The target was a LexA repressor DNA-binding domain-containing protein from Actinomycetes.

Target sequence: MALLNGAQGRDEVPHVREIYAEEKRRRDVQRQRAAQRRQRAGELADEHAEASREYVARVWAETGEGPTWRELASALGVEGPLASAMIDTLHRRGVLTSTKEPRSLAVTPGPADDE

Starting antibody Fv, numbered sequentially along each chain: VH: EVQLVQSGAEVKKPGASVKVSCKASGYTSDLLFSYWVRQAPGQGLEWIGEISLNYGDTNFNEKFKSRATLTVDTSTSTAYLELSSLRSEDTAVYYCARQNAEYYWGQGTLVTVSS VL: DIQMTQSPSSLSASVGDRVTITCKASQNIKSVVAWFQQKPGKAPKGLIYSGSNLQSGVPSRFSGSGSGTDFTLTISSLQPEDFATYYCQQHYDLPITFGQGTKVEIK

The two are predicted to dock like this:
């Protein structure tokens, strides 16, 4: 109700334009922040792709199973809300594979590898 | 062998919602992303969004973000796309796909939106 | 958003021909491109992921190459069953985007 005391404006068409402009600006800011978060996850995936391969391969060699994704994130020093986004990006890019089974995180096999 | 079997064709009126299912069989526990693509008659492929099977995180094409919902029932290995506020331009074949390095596709579900 | 532009939009070729289809990304996507085949009335089928990795069960006459922004799908000796539309897809960043498709017709 306090918002209405200065805007009894049946004759205040410019106020309506300002309201629409403010809503658009808020949506634009939210869109920009979401894009920045996606960009940061992509940058982290680029930065850590090789270290991820090395760590995951080493855990397999030492234990016979994979690390958890949280163990990988910790080993890479990536924390907070971006860790799962980075690891999903590594999967989407085909760097890593996993299943629903515990400790299944693995390096994606290469094409026609002789290993 | 991975098989993705989708629910049958749907005919809907504008403003309604549709829910398409995608049941995975075979080695589907090895597939991390469930994502959805549609193809309007005579047109190319359009990505709708994805759900991470390990974490439940969803990502959407901005075009669909306000109208699309993705869920998974892990007990039945079934993914779902729900699309609300349907319009005639939503008439398309809707495909589920799963990705874990390799890509596997369902047979498609025709959704027709007409008055 | 990353735009994927395929060329040509269609082509005709004879059995045994070498066919190349190109895809250009609007920005550097390293080698993170997939290729799909779609026959009329059928779902897409995965051929190539991550630029050059042949999906299991796909004949070796299919190959993918390229990095950065320019990518190529090659069919070394076209077969009658290769009549289809082919799509590239980048899987580097969200949103996932496809090329507009290339229709291959057998003469």

All structures and outcomes below are a structural model's predictions, plausible but untested by experiment.

The first variant had methionine in place of heavy-chain Phe33 and aspartate in place of heavy-chain Asn54. The modelled interaction became much weaker. Phe33 had rested against target Asp88, His91 and Arg92, while Asn54 had hydrogen-bonded to target Ser98. The variant could not be placed reliably on the target, so its new contacts were unknown.

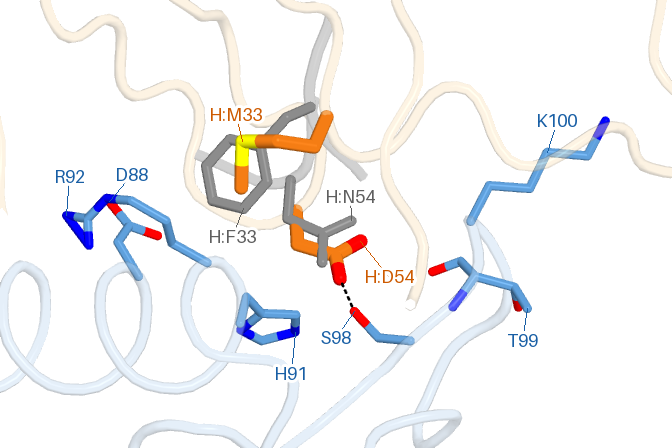
Methionine in place of heavy-chain Phe33 and aspartate in place of heavy-chain Asn54, with old side chains gray, new ones orange, and target residues including Asp88, Arg92 and Ser98 blue. Here and below, any dashes link polar atoms that lie close in one sampled model; the discussion ignores those that don't recur across predictions.

Glycine in place of heavy-chain Leu32, with tyrosine in place of heavy-chain Asp57, weakened the modelled interaction. Tyrosine removed a negative charge near target Asp88 but only grazed that helix. Glycine gave up leucine's packing on target His91 and Ser98, and heavy-chain Asn54 lost its bond to Ser98. These losses may have outweighed new contacts from heavy-chain Leu31 and Asn100.

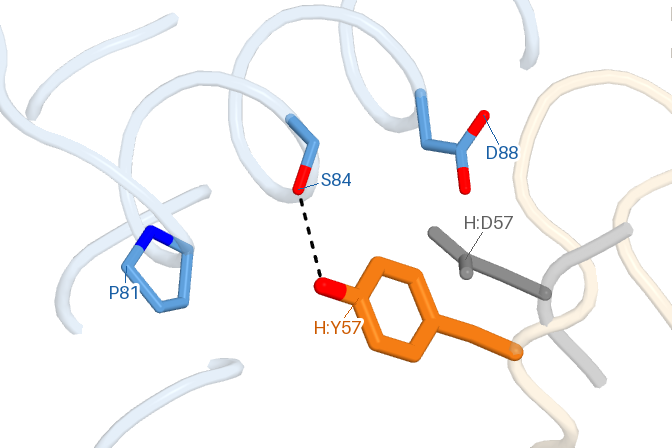
Tyrosine in place of heavy-chain Asp57, beside target Pro81, Ser84 and Asp88.

Next came tyrosine in place of heavy-chain Asn59 and tryptophan in place of light-chain Leu94, and the modelled interaction got weaker. The old residues had touched only target Arg92. Both rings reached target Arg38 and Asp88, and tryptophan also covered Thr89 and Arg92. However, heavy-chain Asn100 traded its packing on target Thr97 and its bond to the Ser98 backbone for a bond to Thr97, possibly a poor exchange.

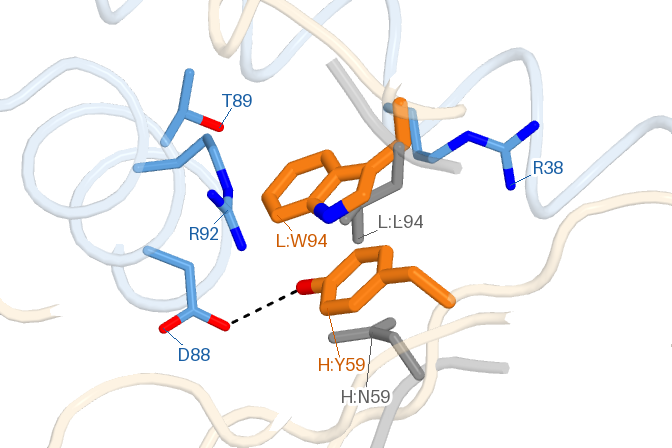
Tryptophan in place of light-chain Leu94 and tyrosine in place of heavy-chain Asn59, with target Arg38, Asp88 and Arg92.

Aspartate in place of both heavy-chain Ser29 and light-chain Ser50 made the modelled interaction far weaker. Ser29 had brushed target Lys100, and Ser50 had hydrogen-bonded to the target Arg93 backbone. No dependable arrangement emerged to show how either new charge was accommodated.

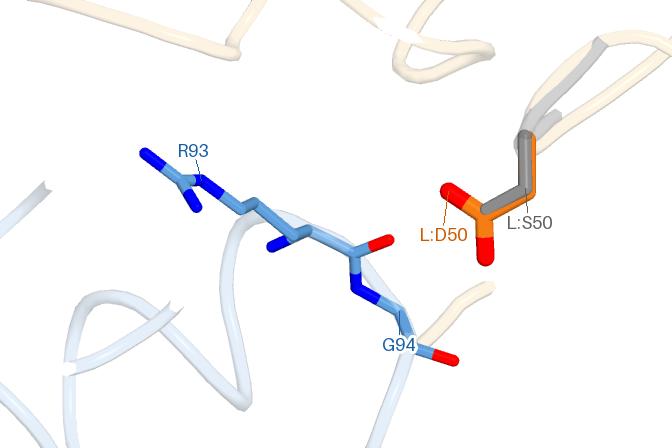
Aspartate in place of light-chain Ser50, overlaid on the parent's pose near target Arg93 and Gly94.

With arginine in place of both heavy-chain Gln99 and light-chain Lys30, the modelled interaction weakened. Arg99 kept glutamine's bond to the target Arg92 backbone, and Arg30 turned a faint contact with target Asp46 into a salt bridge. That apparently did not compensate for heavy-chain Asn100 releasing target Thr97 and Ser98, and light-chain His91 leaving target Arg93.

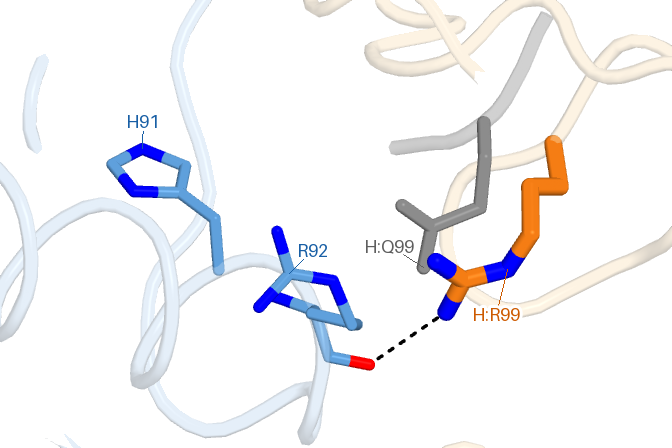
Arginine in place of heavy-chain Gln99, beside target His91 and Arg92.

The next variant put asparagine in place of heavy-chain Ser29 and serine in place of heavy-chain Asn100. Its modelled interaction was much weaker. The shorter serine may have failed to reach target Thr97 and Ser98 as Asn100 had, but the complex was too uncertain to confirm this.

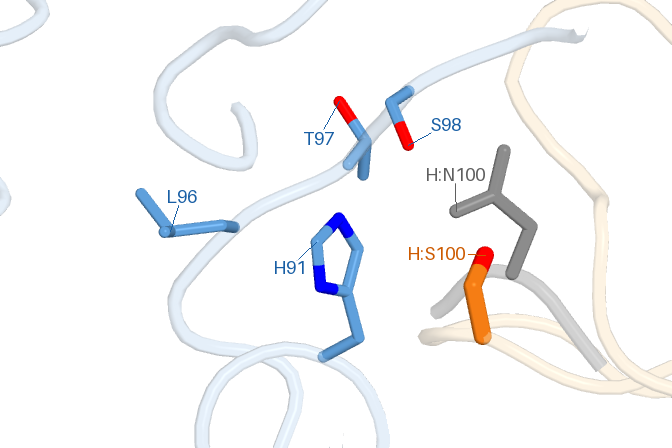
Serine in place of heavy-chain Asn100, overlaid on the parent's pose near target Thr97 and Ser98.

Aspartate in place of heavy-chain Ser29, now with threonine in place of light-chain Leu94, weakened the modelled interaction sharply. Asp29 settled against target Thr99, whereas the smaller, more polar threonine kept little of leucine's contact with target Arg92. That lost packing may have mattered, although both variants carrying Asp29 fared badly.

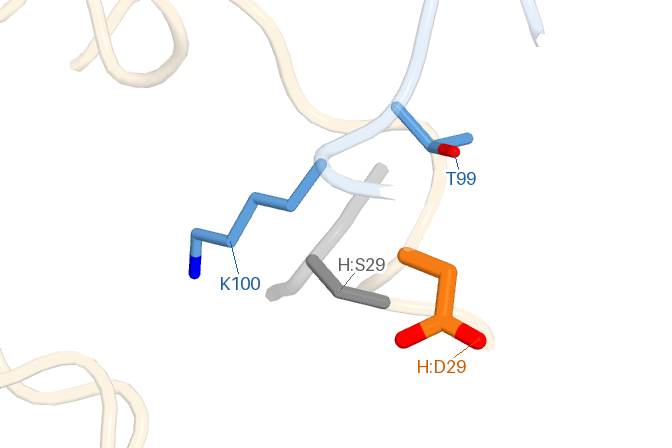
Aspartate in place of heavy-chain Ser29, beside target Thr99 and Lys100.

When methionine went in place of heavy-chain Asp30 and phenylalanine in place of heavy-chain Asn100, the modelled interaction got far weaker. Asp30 had only skimmed target Ser98 and Thr99. Phenylalanine lacks asparagine's hydrogen-bonding amide, a plausible cost beside the Ser98 backbone, though the new contacts could not be established.

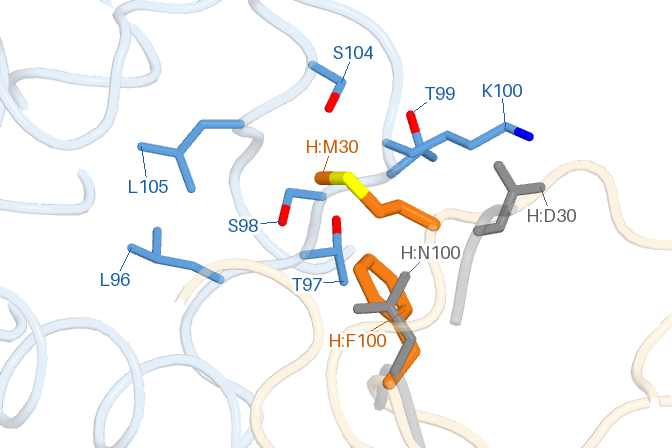
Phenylalanine in place of heavy-chain Asn100 and methionine in place of heavy-chain Asp30, overlaid on the parent's pose near target Thr97, Ser98 and Thr99.

Serine in place of heavy-chain Asp30 and leucine in place of light-chain Asn53 gave a weaker modelled interaction. Serine grazed target Ser98 and Thr99, and leucine lay against target Pro111, just as their predecessors had. The contacts did not explain the decline.

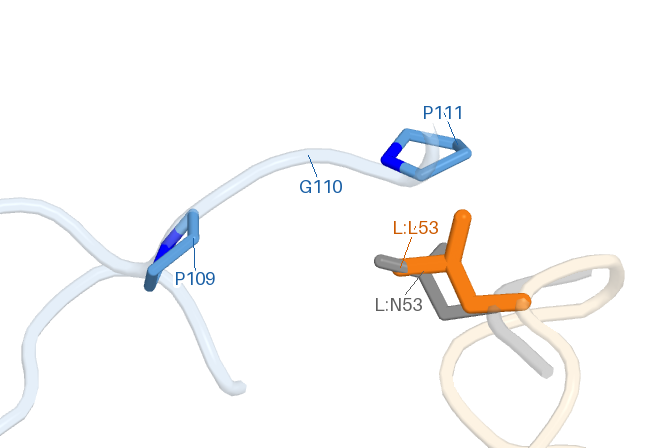
Leucine in place of light-chain Asn53, beside target Pro109, Gly110 and Pro111.

With histidine in place of heavy-chain Phe33 and tyrosine in place of heavy-chain Asp57, the modelled interaction got stronger. Histidine kept a ring against target His91 and Arg92 while adding a hydrogen bond to target Asp88. Tyrosine removed a like charge near Asp88 and this time lay along the helix, bonding to target Ser84 and the backbones of Pro81 and Ala85. Polar rings seemed to suit this patch, since they can both pack and hydrogen-bond. Elsewhere, light-chain Asn53 gained a bond to the target Pro109 backbone, and heavy-chain Gln99 lost its bond to target Arg92. Both edits entered the parent sequence.

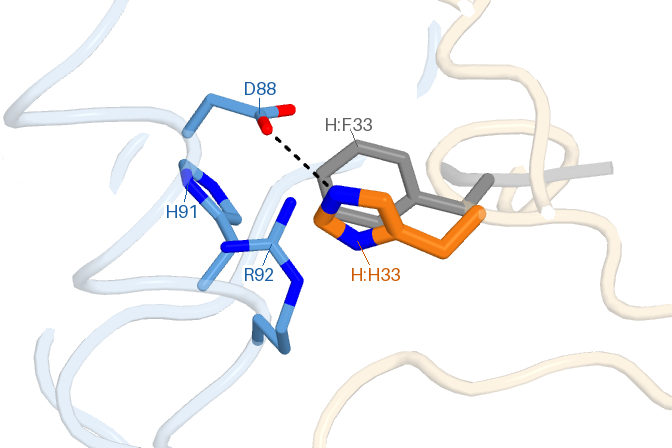
Histidine in place of heavy-chain Phe33, beside target Asp88, His91 and Arg92.

Tyrosine in place of heavy-chain Asn100, paired with tryptophan in place of light-chain Ser50, left the modelled interaction much weaker. Tyrosine met target Thr97 and Pro109, and tryptophan met target Gly94 and Thr108, but the old bonds to the target Ser98 and Arg93 backbones disappeared. The antibody shifted, probably to fit the added bulk, and heavy-chain Ser52, Tyr55 and Tyr57 each lost a contact with the helix.

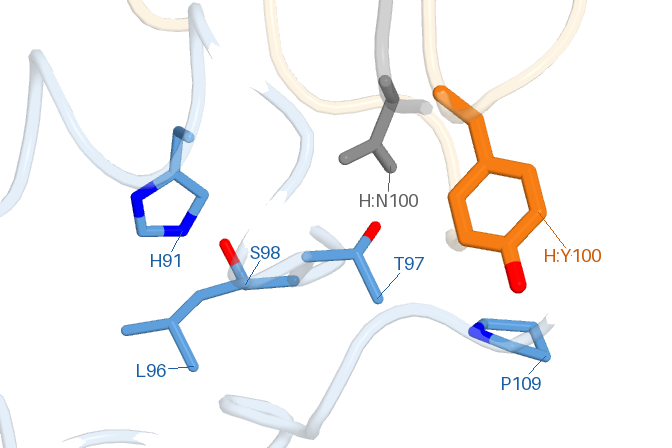
Tyrosine in place of heavy-chain Asn100, with target Thr97, Ser98 and Pro109.

Lysine then went in place of heavy-chain Tyr55 and leucine in place of light-chain Ser50. The modelled interaction weakened greatly. Tyr55 had spanned target Trp69, Ile87, Asp88 and His91, of which lysine retained only Trp69, suggesting that a flexible chain could not replace the broad ring. Leucine touched target Gly94 but gave up serine's backbone bond.

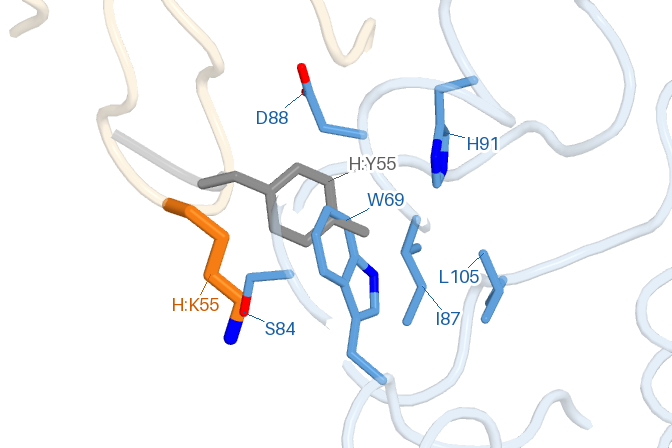
Lysine in place of heavy-chain Tyr55, with target Trp69, Ile87, Asp88 and His91.

Glycine in place of heavy-chain Leu31 and arginine in place of light-chain His91 strengthened the modelled interaction. Neither leucine nor glycine touched the target consistently. Arginine kept histidine's bond to the target Arg92 backbone and moved its packing from target Arg93 to Arg92. Light-chain Lys30 gained a salt bridge with target Asp46, while light-chain Tyr49 and Ser50 each lost a contact. This mixed exchange did not clearly explain the gain. Both edits were carried forward.

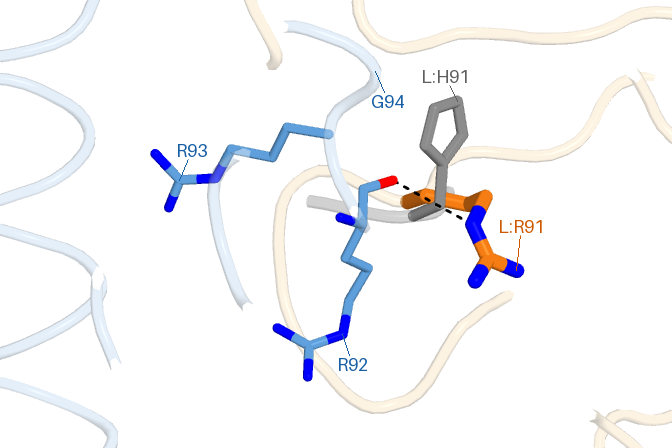
Arginine in place of light-chain His91, beside target Arg92, Arg93 and Gly94.

The next variant had glycine in place of heavy-chain Leu32 and asparagine in place of light-chain Ser31, and the modelled interaction grew stronger. Leu32 no longer held the target as it had at the start, so removing it probably cost less than before. Glycine grazed target Ser98, and heavy-chain Asn54 gained a bond to the target Thr99 backbone, perhaps because the loops had more room. Light-chain position 31 made no lasting contact either way. This variant became the parent sequence.

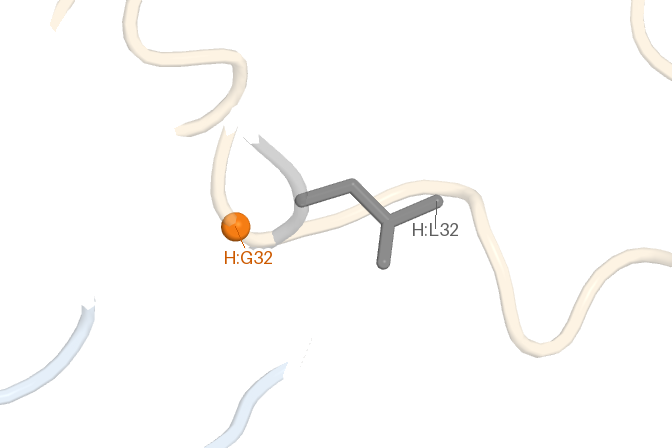
Glycine in place of heavy-chain Leu32, with no target residue near enough to draw.

With tyrosine in place of heavy-chain Ser52 and arginine in place of light-chain Val32, the modelled interaction became far weaker. Ser52 had hydrogen-bonded to target Asp88, and Val32 had rested on target Arg93. Crowding at the first site and charge repulsion at the second were possible causes, but there was no trustworthy structure to check.

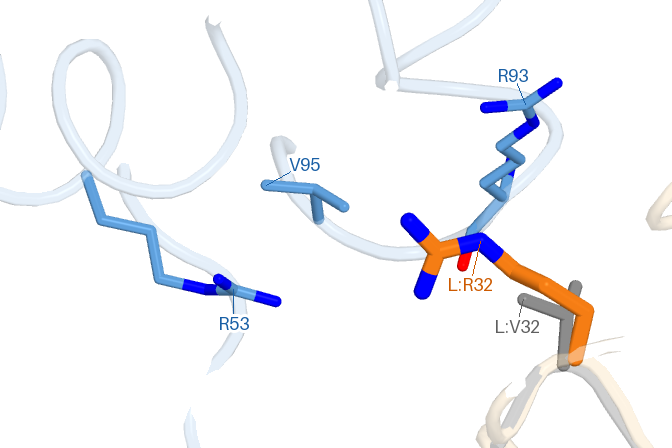
Arginine in place of light-chain Val32, overlaid on the parent's pose near target Arg53, Arg93 and Val95.

Phenylalanine in place of both heavy-chain Tyr57 and light-chain Val32 left the modelled interaction essentially unchanged. Phe57 kept tyrosine's packing but none of its hydrogen bonds, while Phe32 held target Arg93 and also reached target Val95. Light-chain Asn53 and Asp93 each lost a polar contact. The added packing may have offset these losses. The parent sequence was retained.

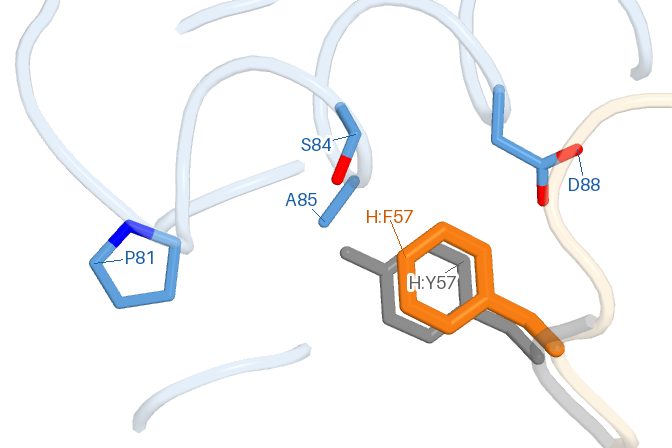
Phenylalanine in place of heavy-chain Tyr57, beside target Pro81, Ser84, Ala85 and Asp88.

The best design overall: VH: EVQLVQSGAEVKKPGASVKVSCKASGYTSDGGHSYWVRQAPGQGLEWIGEISLNYGYTNFNEKFKSRATLTVDTSTSTAYLELSSLRSEDTAVYYCARQNAEYYWGQGTLVTVSS VL: DIQMTQSPSSLSASVGDRVTITCKASQNIKNVVAWFQQKPGKAPKGLIYSGSNLQSGVPSRFSGSGSGTDFTLTISSLQPEDFATYYCQQRYDLPITFGQGTKVEIK

It carried heavy-chain Gly31, Gly32, His33 and Tyr57 with light-chain Asn31 and Arg91, and its modelled interaction was much stronger than the starting design's.

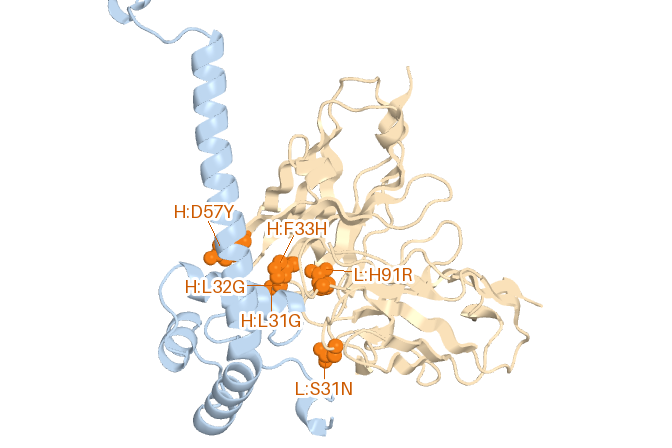
The whole final complex, with the target pale blue, the binder pale orange and side chains that differ from the start as orange spheres.

The predictions favored covering the target helix from Pro81 to Arg93 with rings and hydrogen-bond donors. Around target Asp88, that meant heavy-chain His33, a small Ser52, a broad Tyr55 and an aromatic ring instead of an acid at position 57. Target Arg92 was held by a salt bridge from heavy-chain Glu50, packing from light-chain Leu94 and a backbone bond from light-chain Arg91, while light-chain Val32, Tyr92 and Asp93 met target Arg93. Along the target loop from Thr97 to Thr99, the model preferred asparagines at heavy-chain positions 54 and 100, with nearby glycines once the helix contacts were in place.

The predictions disfavored variants that replaced heavy-chain Asn100 or light-chain Ser50, resized light-chain Leu94, or put an acid at heavy-chain position 29. Because edits came in pairs, these preferences remain inferences, but extra contacts repeatedly failed to help when hydrogen bonds to target Ser98 were lost.